# Nanobody variants against an AlpA family transcriptional regulator

The target is an AlpA family transcriptional regulator from Oxalobacteraceae.

Target sequence: MNQPKKFLRLPAVIDIVGIQRTAIYERIKAGNFPKPISLGPRAVVWDSTEIASWQEDCIASARSPTPT

Starting nanobody (VHH), numbered sequentially along the chain: QVQLVESGGGLVQAGGSLRLACIASGRTSSIKVTAWFRQAPGKEREFVAAIDLIRGDTYYGESVKGRFTISRDNAKNTVYLQMNRLKPEDTAVYFCAASFLNFIPVADEGKYEFWGQGTQVTVSS

In silico complex, binder last:
């Protein structure tokens, strides 16, 4: 059963993912975190389903040995 | 199971252009990110560019930003690297890499599960 999507402001994102503002934006630049959605000039939000997908990918990456 | 084959490498004069292609086969619908890396003789492998196949976002290494463009053709399961204003410093073997994981640090070569064999690009002065 799908829940309605939530738009999350940065403080809620920080609380959910456990990393600071600076680290979030560094990860966005590196492709390592979902980009925010702009609702206006100073209104950025994150899609809660993309945050959840990111968490799942982090868990999968940490539990899979990197081939080298 | 994914196979990646690079093409389009060769010899070009400085200032010239080349277009590389990375053709994927196998479980191509599962690929979330495709990237290009390069390795010059005696140097460590360097991140060149990446494209997020889900959202279309692109990422570039600082040494190629503004000169190289990564793009895709989903119908052909192909990712392209357009290389303009080539310099002798761009001489390297170029590798295509792919991952089934989204939101990886795209410049970290250790995060890519599938790799092509590489194609030589040589830029003469």
């Amino acid at each position: 059963m799908n829940q309605p999507k939530k738009f999350l402001r940065l403080p809620a994102v920080i609380d959910i993912v456990g990393i600071q503002r600076t680290a979030i934006y560094e990860r966005i630049k590196a492709g390592n975190f979902p980009k925010p959605i702009s609702l206006g000039p100073r209104a950025v939000v994150w899609d809660s389903t993309e945050i959840a997908s990111w968490q799942e990918d982090c868990i999968a990456s940490a539990r899979s040995p990197t081939p080298t | 199971q994914v196979q990646l084959v690079e093409s389009g490498g060769g010899l070009v004069q400085a200032g010239g252009s080349l277009r590389l292609a990375c053709i994927a086969s196998g479980r191509t619908s599962s690929i979330k990110v495709t990237a290009w890396f390069r390795q010059a003789p005696g140097k460590e492998r360097e991140f060149v560019a990446a494209i997020d196949l889900i959202r279309g976002d692109t990422y570039y290494g600082e040494s190629v930003k503004g000169r190289f463009t990564i793009s895709r053709d989903n119908a052909k399961n192909t990712v392209y690297l357009q290389m303009n204003r080539l310099k002798p410093e761009d001489t390297a073997v170029y590798f295509c890499a792919a991952s089934f994981l989204n939101f990886i640090p795209v410049a970290d070569e250790g995060k890519y599960e599938f790799w092509g064999q590489g194609t030589q690009v040589t830029v003469s002065s």

None of these binders has been made or tested; all structures and binding effects are predictions.

## 1. P105D

Binder P105 lies in CDR3 and has no assignable contacts, because the starting design cannot be placed reliably on the target. P105D is predicted to disfavor binding. The mutant's placement is also uncertain, so contacts cannot explain the decline. The starting design remains the baseline.

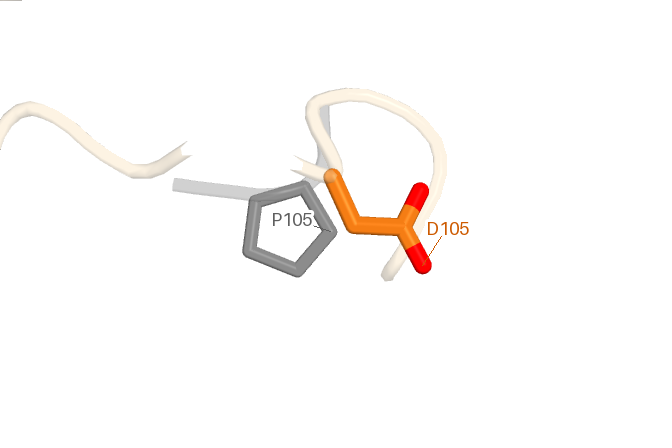
P105D with the old binder laid onto the new pose, old side chain gray and new orange; target residues, blue in close-ups, are too distant to appear here. These views use one predicted model apiece and draw its polar contacts as dashes; the text follows the consensus of the predictions, so the two can differ.

## 2. P105H

The same proline, with no known partner, becomes histidine. All told, the P105H variant is predicted to bind about as well as the baseline. It still lacks a dependable pose, and the change is not kept.

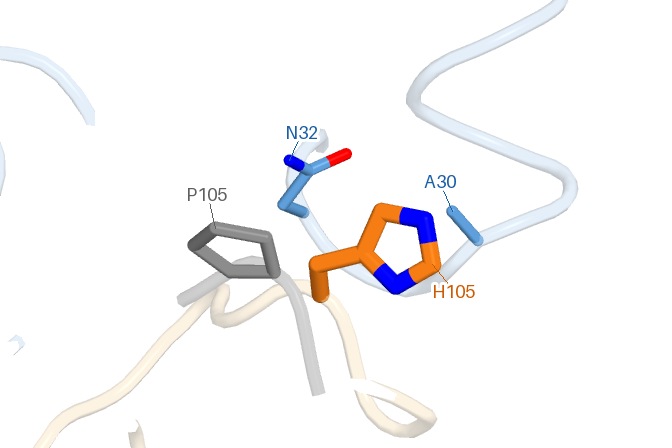
P105H with target A30 and N32.

## 3. D57W

Binder D57, in CDR2, has no assignable contacts. With D57W, the modelled complex seems more tightly bound. A defined pose emerges, with W57 resting against target P34, K35 and E50. The broad indole ring probably covers the proline and the lysine's aliphatic stem as a small carboxylate cannot, and removing a negative charge near target E50 may also help. This mutant becomes the baseline.

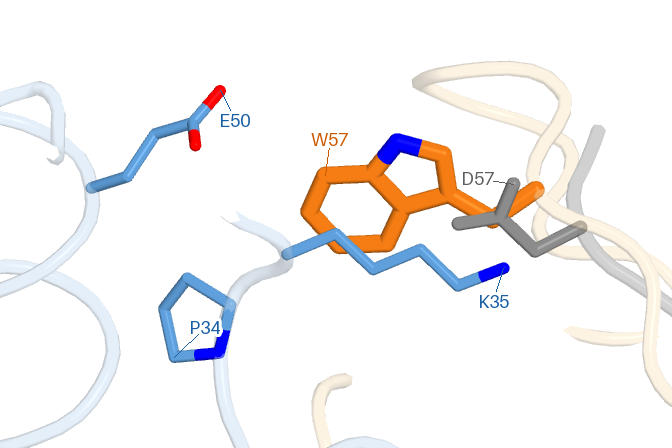
D57W with target P34, K35 and E50.

## 4. P105H and Y112H

In the binder's CDR3, P105 touches target N32, while Y112 makes no consistent contact. Once P105H and Y112H are adopted, the binder is expected to bind more tightly.

H105 reaches target A30 as well as N32, while H112 stays unengaged. Binder L101 now touches target D57, and binder N102 hydrogen-bonds to that aspartate, while binder R55 and W57 lose their packing against target E50. CDR3 appears to seat better, although this mutant alone cannot apportion the credit. Both changes enter the baseline.

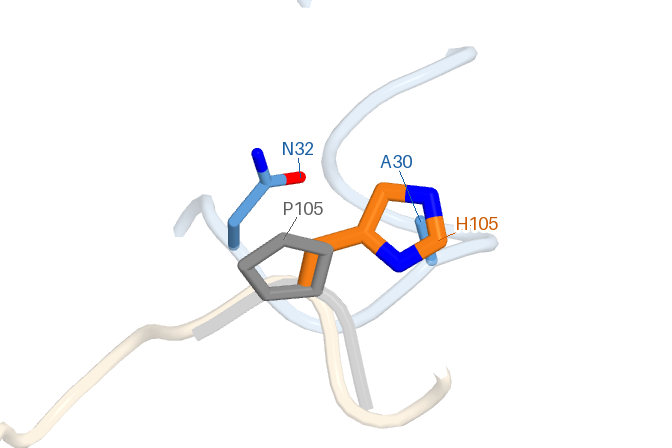
P105H with target A30 and N32.

## 5. H105P

Binder H105, which contacts target A30 and N32, reverts to proline while H112 stays. Carrying H105P, the binder is predicted to bind far worse than the baseline.

P105 touches only N32. Binder L101 and the N102 side chain disengage from target D57, and binder F103 trades packing against target N32 for a backbone hydrogen bond. Binder R55 regains target E50. The reversion isolates histidine as valuable in this background, perhaps because it reaches A30 and frees the loop from proline's constraint. Its neutrality in mutant 2 suggests that it needs other support, such as binder W57. H105 stays.

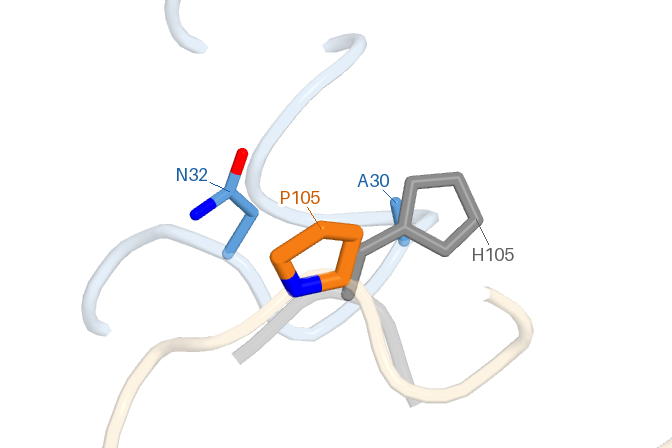
H105P with target A30 and N32.

## 6. L101S and I104L

In CDR3, binder L101 lies against target D57, and the I104 backbone hydrogen-bonds to the backbone of target G31 and N32. Together, L101S and I104L strongly disfavor binding in the prediction. The pose becomes unreliable. Serine offers less packing surface, and leucine lacks the β-branching that favors an extended backbone, so either could be responsible. Neither is kept.

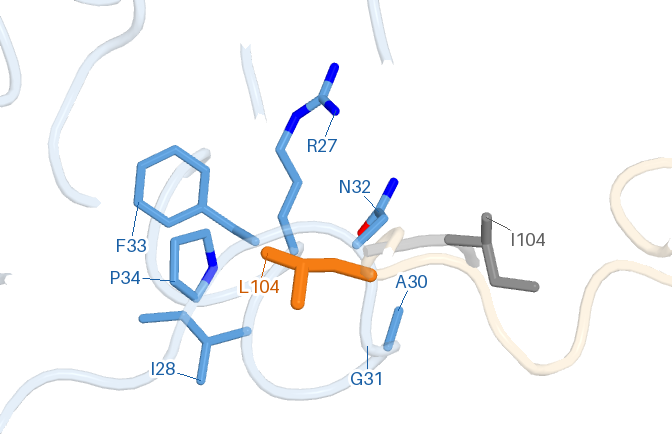
I104L, laid onto the earlier design's pose, with target R27, I28 and A30 through P34.

## 7. F103K

Binder F103, in CDR3, nestles among target N32, F33, P34, E50 and W54, and its backbone hydrogen-bonds to target D57. All told, the F103K variant is predicted to bind much more weakly. No clear binding mode survives. Despite the acidic residues nearby, a flexible, charged lysine probably cannot replace a flat, nonpolar ring against target F33, P34 and W54. F103 is retained.

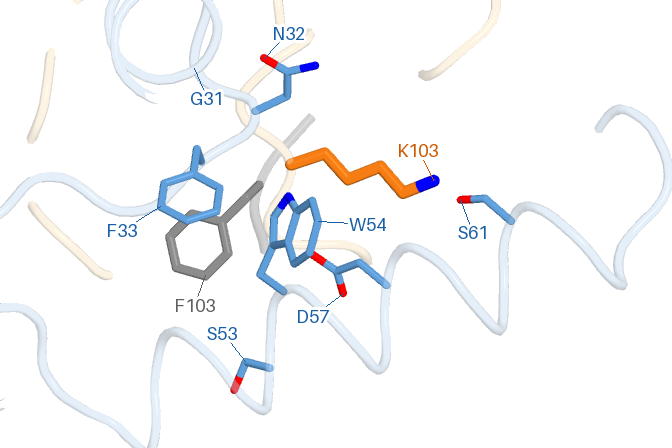
F103K, laid onto the earlier design's pose, with target G31, N32, F33, S53, W54, D57 and S61.

## 8. L101M and F103R

Binder L101 contacts target D57, and binder F103 occupies the patch around target F33 and W54. With L101M and F103R, the modelled complex seems far more loosely bound. The binder's position is again uncertain. Given the lysine result, replacing the ring with a charge is the likelier cause, though methionine's effect is not separated. The baseline stands.

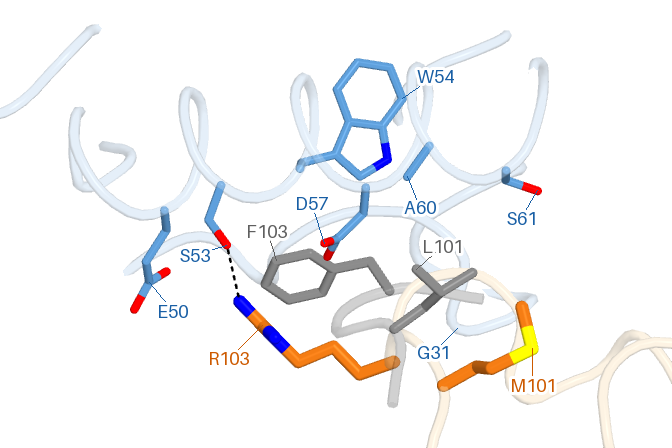
L101M and F103R with target G31, E50, S53, W54, D57, A60 and S61.

## 9. R55L

Binder R55, in CDR2, only grazes target E50. Once R55L is adopted, the binder is expected to bind much more loosely.

L55 is just as marginal a contact, but the interface shifts. Binder Y59 gains target K29 and A30, and binder L101 gains target S61. Meanwhile, binder N102 loses its side-chain hydrogen bond to target D57, and binder F103 loses target N32 and E50. Arginine's attraction to E50 may help orient the binder even without close packing, so contact alone would understate its role. R55 stays.

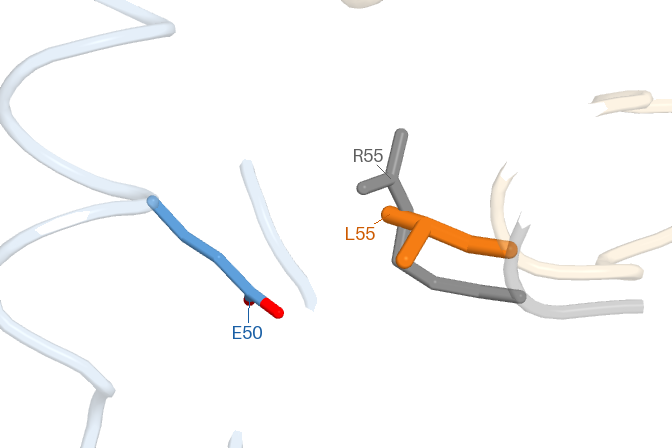
R55L with target E50.

## 10. W57Q

Binder W57 covers target P34 and K35. Carrying W57Q, the binder is predicted to bind far worse than the baseline. Q57 hydrogen-bonds to K35 but leaves P34, and binder Y59 loses its contact with K35. With both aspartate and glutamine faring worse, this site appears to reward a large ring over polar bonding. W57 is retained.

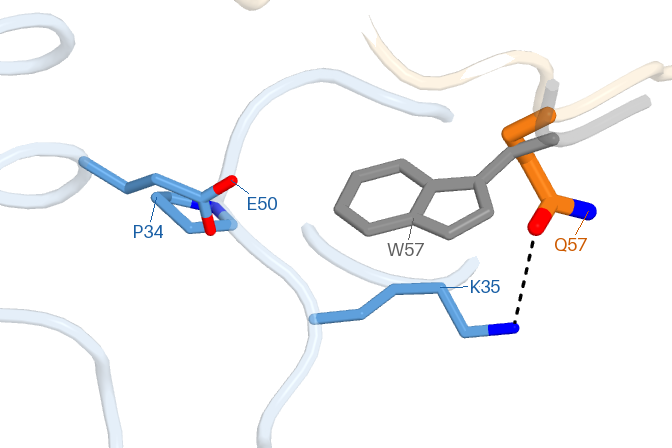
W57Q with target P34, K35 and E50.

## 11. F103E and V106F

In CDR3, binder F103 sits against target F33, W54 and their neighbors, while V106 forms a main-chain hydrogen bond with target A30. F103E and V106F together are predicted to disfavor binding strongly. The mutant cannot be placed with confidence. Glutamate would bring a negative charge to a largely nonpolar patch flanked by target E50 and D57, and the bulkier F106 might disturb backbone pairing. Their effects are not separable, and both are dropped.

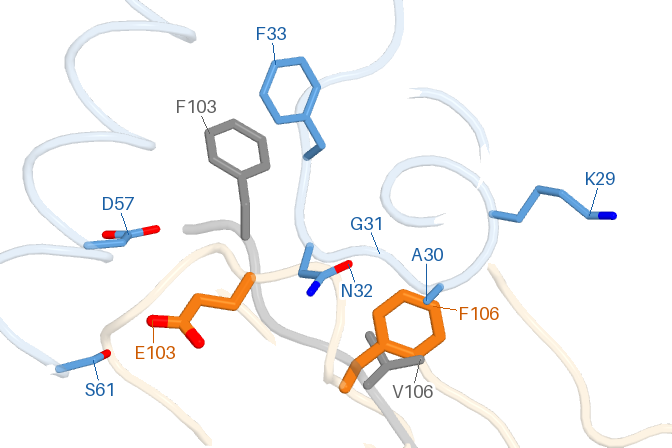
F103E and V106F, laid onto the earlier design's pose, with target K29 through F33, D57 and S61.

## 12. I104V

Binder I104 pairs through its backbone with target G31 and N32. All told, the I104V variant shows about the same predicted binding as the baseline. V104 keeps the bond to G31 but not to N32, while binder N102 gains packing against target S53 and D57. Valine is probably tolerated because it is also β-branched and the contact runs through the main chain. The baseline keeps I104.

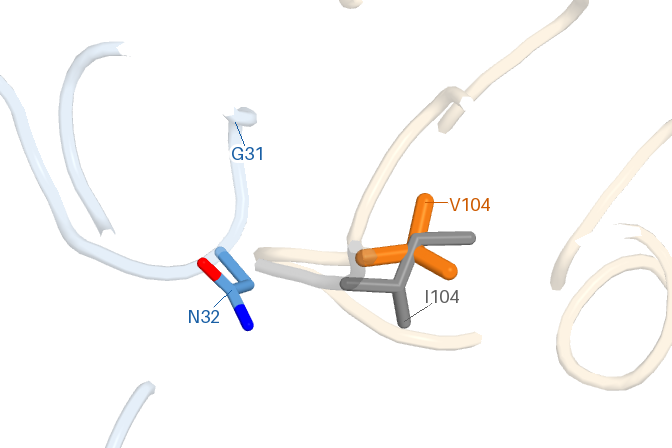
I104V with target G31 and N32.

## 13. F103H and I104L

Binder F103 fills the patch beside target W54, and binder I104 bonds to the target's G31–N32 backbone. With F103H and I104L, the modelled complex seems far more loosely bound. Its geometry becomes uncertain. Histidine is aromatic but smaller and more polar than phenylalanine, which may suit the patch poorly, although I104L confounds that reading. Neither change is carried forward.

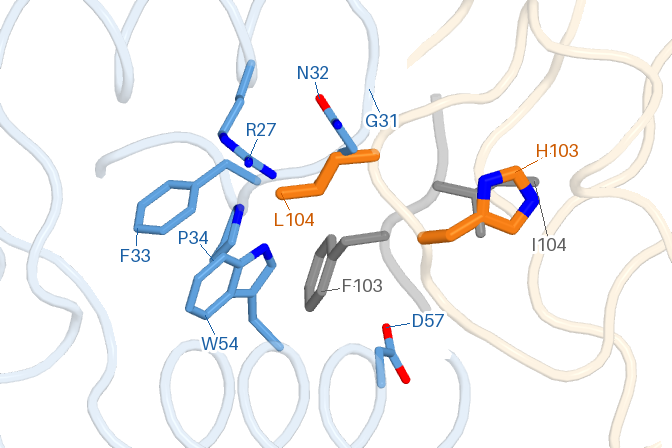
F103H and I104L, laid onto the earlier design's pose, with target R27, G31 through P34, W54 and D57.

## 14. I104L and H105Y

Binder I104 bonds to target G31 and N32, and binder H105 rests against target A30 and N32. Once I104L and H105Y are adopted, the binder is expected to bind much more loosely. No trustworthy pose remains. Tyrosine may be too large for this turn of the target, or leucine may unsettle the CDR3 backbone. The baseline is unchanged.

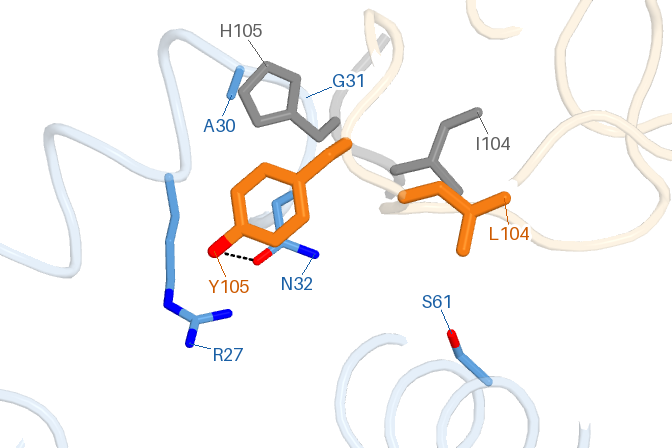
I104L and H105Y with target R27, A30, G31, N32 and S61.

## 15. Y59W and I104L

Binder Y59, in CDR2, contacts target G31 and K35, while I104 pairs with target G31 and N32. Carrying Y59W and I104L, the binder is predicted to bind far worse than the baseline.

W59 keeps G31 and hydrogen-bonds to the backbone of target K29, but loses K35. L104 preserves the backbone pairing. Binder N102 adds packing against target D57, and binder F103 adds a backbone bond to target N32. Losing K35 may matter, but the contacts do not readily explain so large a drop. Every mutant containing I104L fares badly, yet that change is never tested alone. Both changes are dropped.

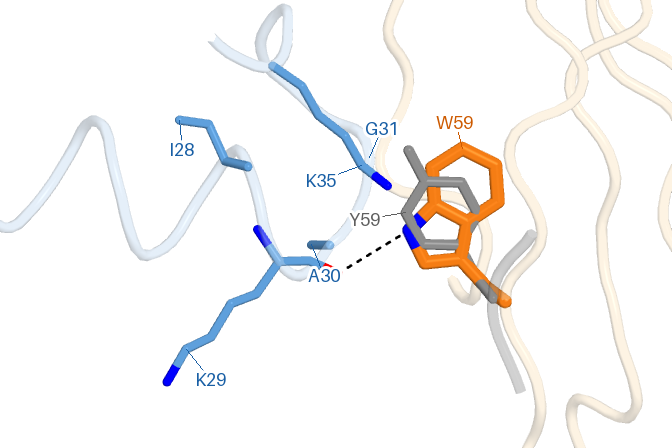
Y59W with target I28 through G31 and K35.

## 16. N102R

Binder N102, in CDR3, hydrogen-bonds to target D57 through both backbone and side chain. N102R is predicted to favor binding strongly. R102 keeps the backbone bond to D57 and forms a salt bridge with target E50, which binder F103 no longer touches. The long, positive side chain probably complements this acidic helix face better than a short, neutral amide. This mutant becomes the baseline.

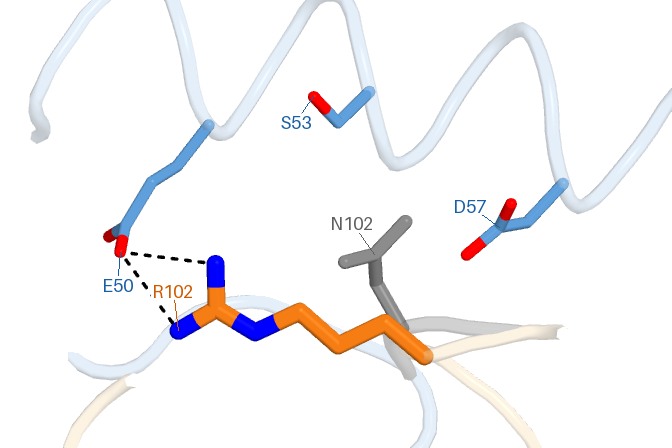
N102R with target E50, S53 and D57.

## Final design

Mutant 16 is the best design overall, carrying D57W, N102R, P105H and Y112H. Its modelled interface is confident, and its predicted binding is far better than the starting design's.

Final sequence: QVQLVESGGGLVQAGGSLRLACIASGRTSSIKVTAWFRQAPGKEREFVAAIDLIRGWTYYGESVKGRFTISRDNAKNTVYLQMNRLKPEDTAVYFCAASFLRFIHVADEGKHEFWGQGTQVTVSS

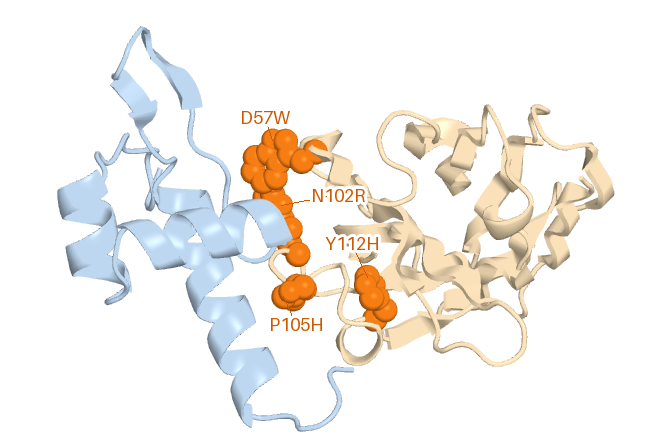
The final complex, target pale blue and binder pale orange, with side chains that differ from the start as orange spheres.

## What this target wants from a binder

The predictions favor a nonpolar aromatic anchor with positive charge beside it. Binder F103 lies against target N32, F33, P34, S53 and W54. Arginines at binder positions 55 and 102 form salt bridges with target E50, while the backbones of binder R102 and F103 bond to target D57, which binder L101 also touches.

Along the target's K29–K35 stretch, the predictions favor rings and backbone pairing. Binder W57 covers target P34 and K35, Y59 contacts target K29, G31 and K35, and H105 meets target A30. Binder I104 and V106 bond to the main chain of target N32 and A30, respectively, and valine also serves at 104. Binder H112 has no demonstrated role.

The predictions argue against charge at binder position 103, smaller polar residues at 57, leucine at 55, and proline at 105 once the interface has formed. Aspartate at 105 also fares poorly in the starting design. I104L and the changes that accompany it, along with L101M and V106F, warrant caution, though the evidence against them comes only from combined changes.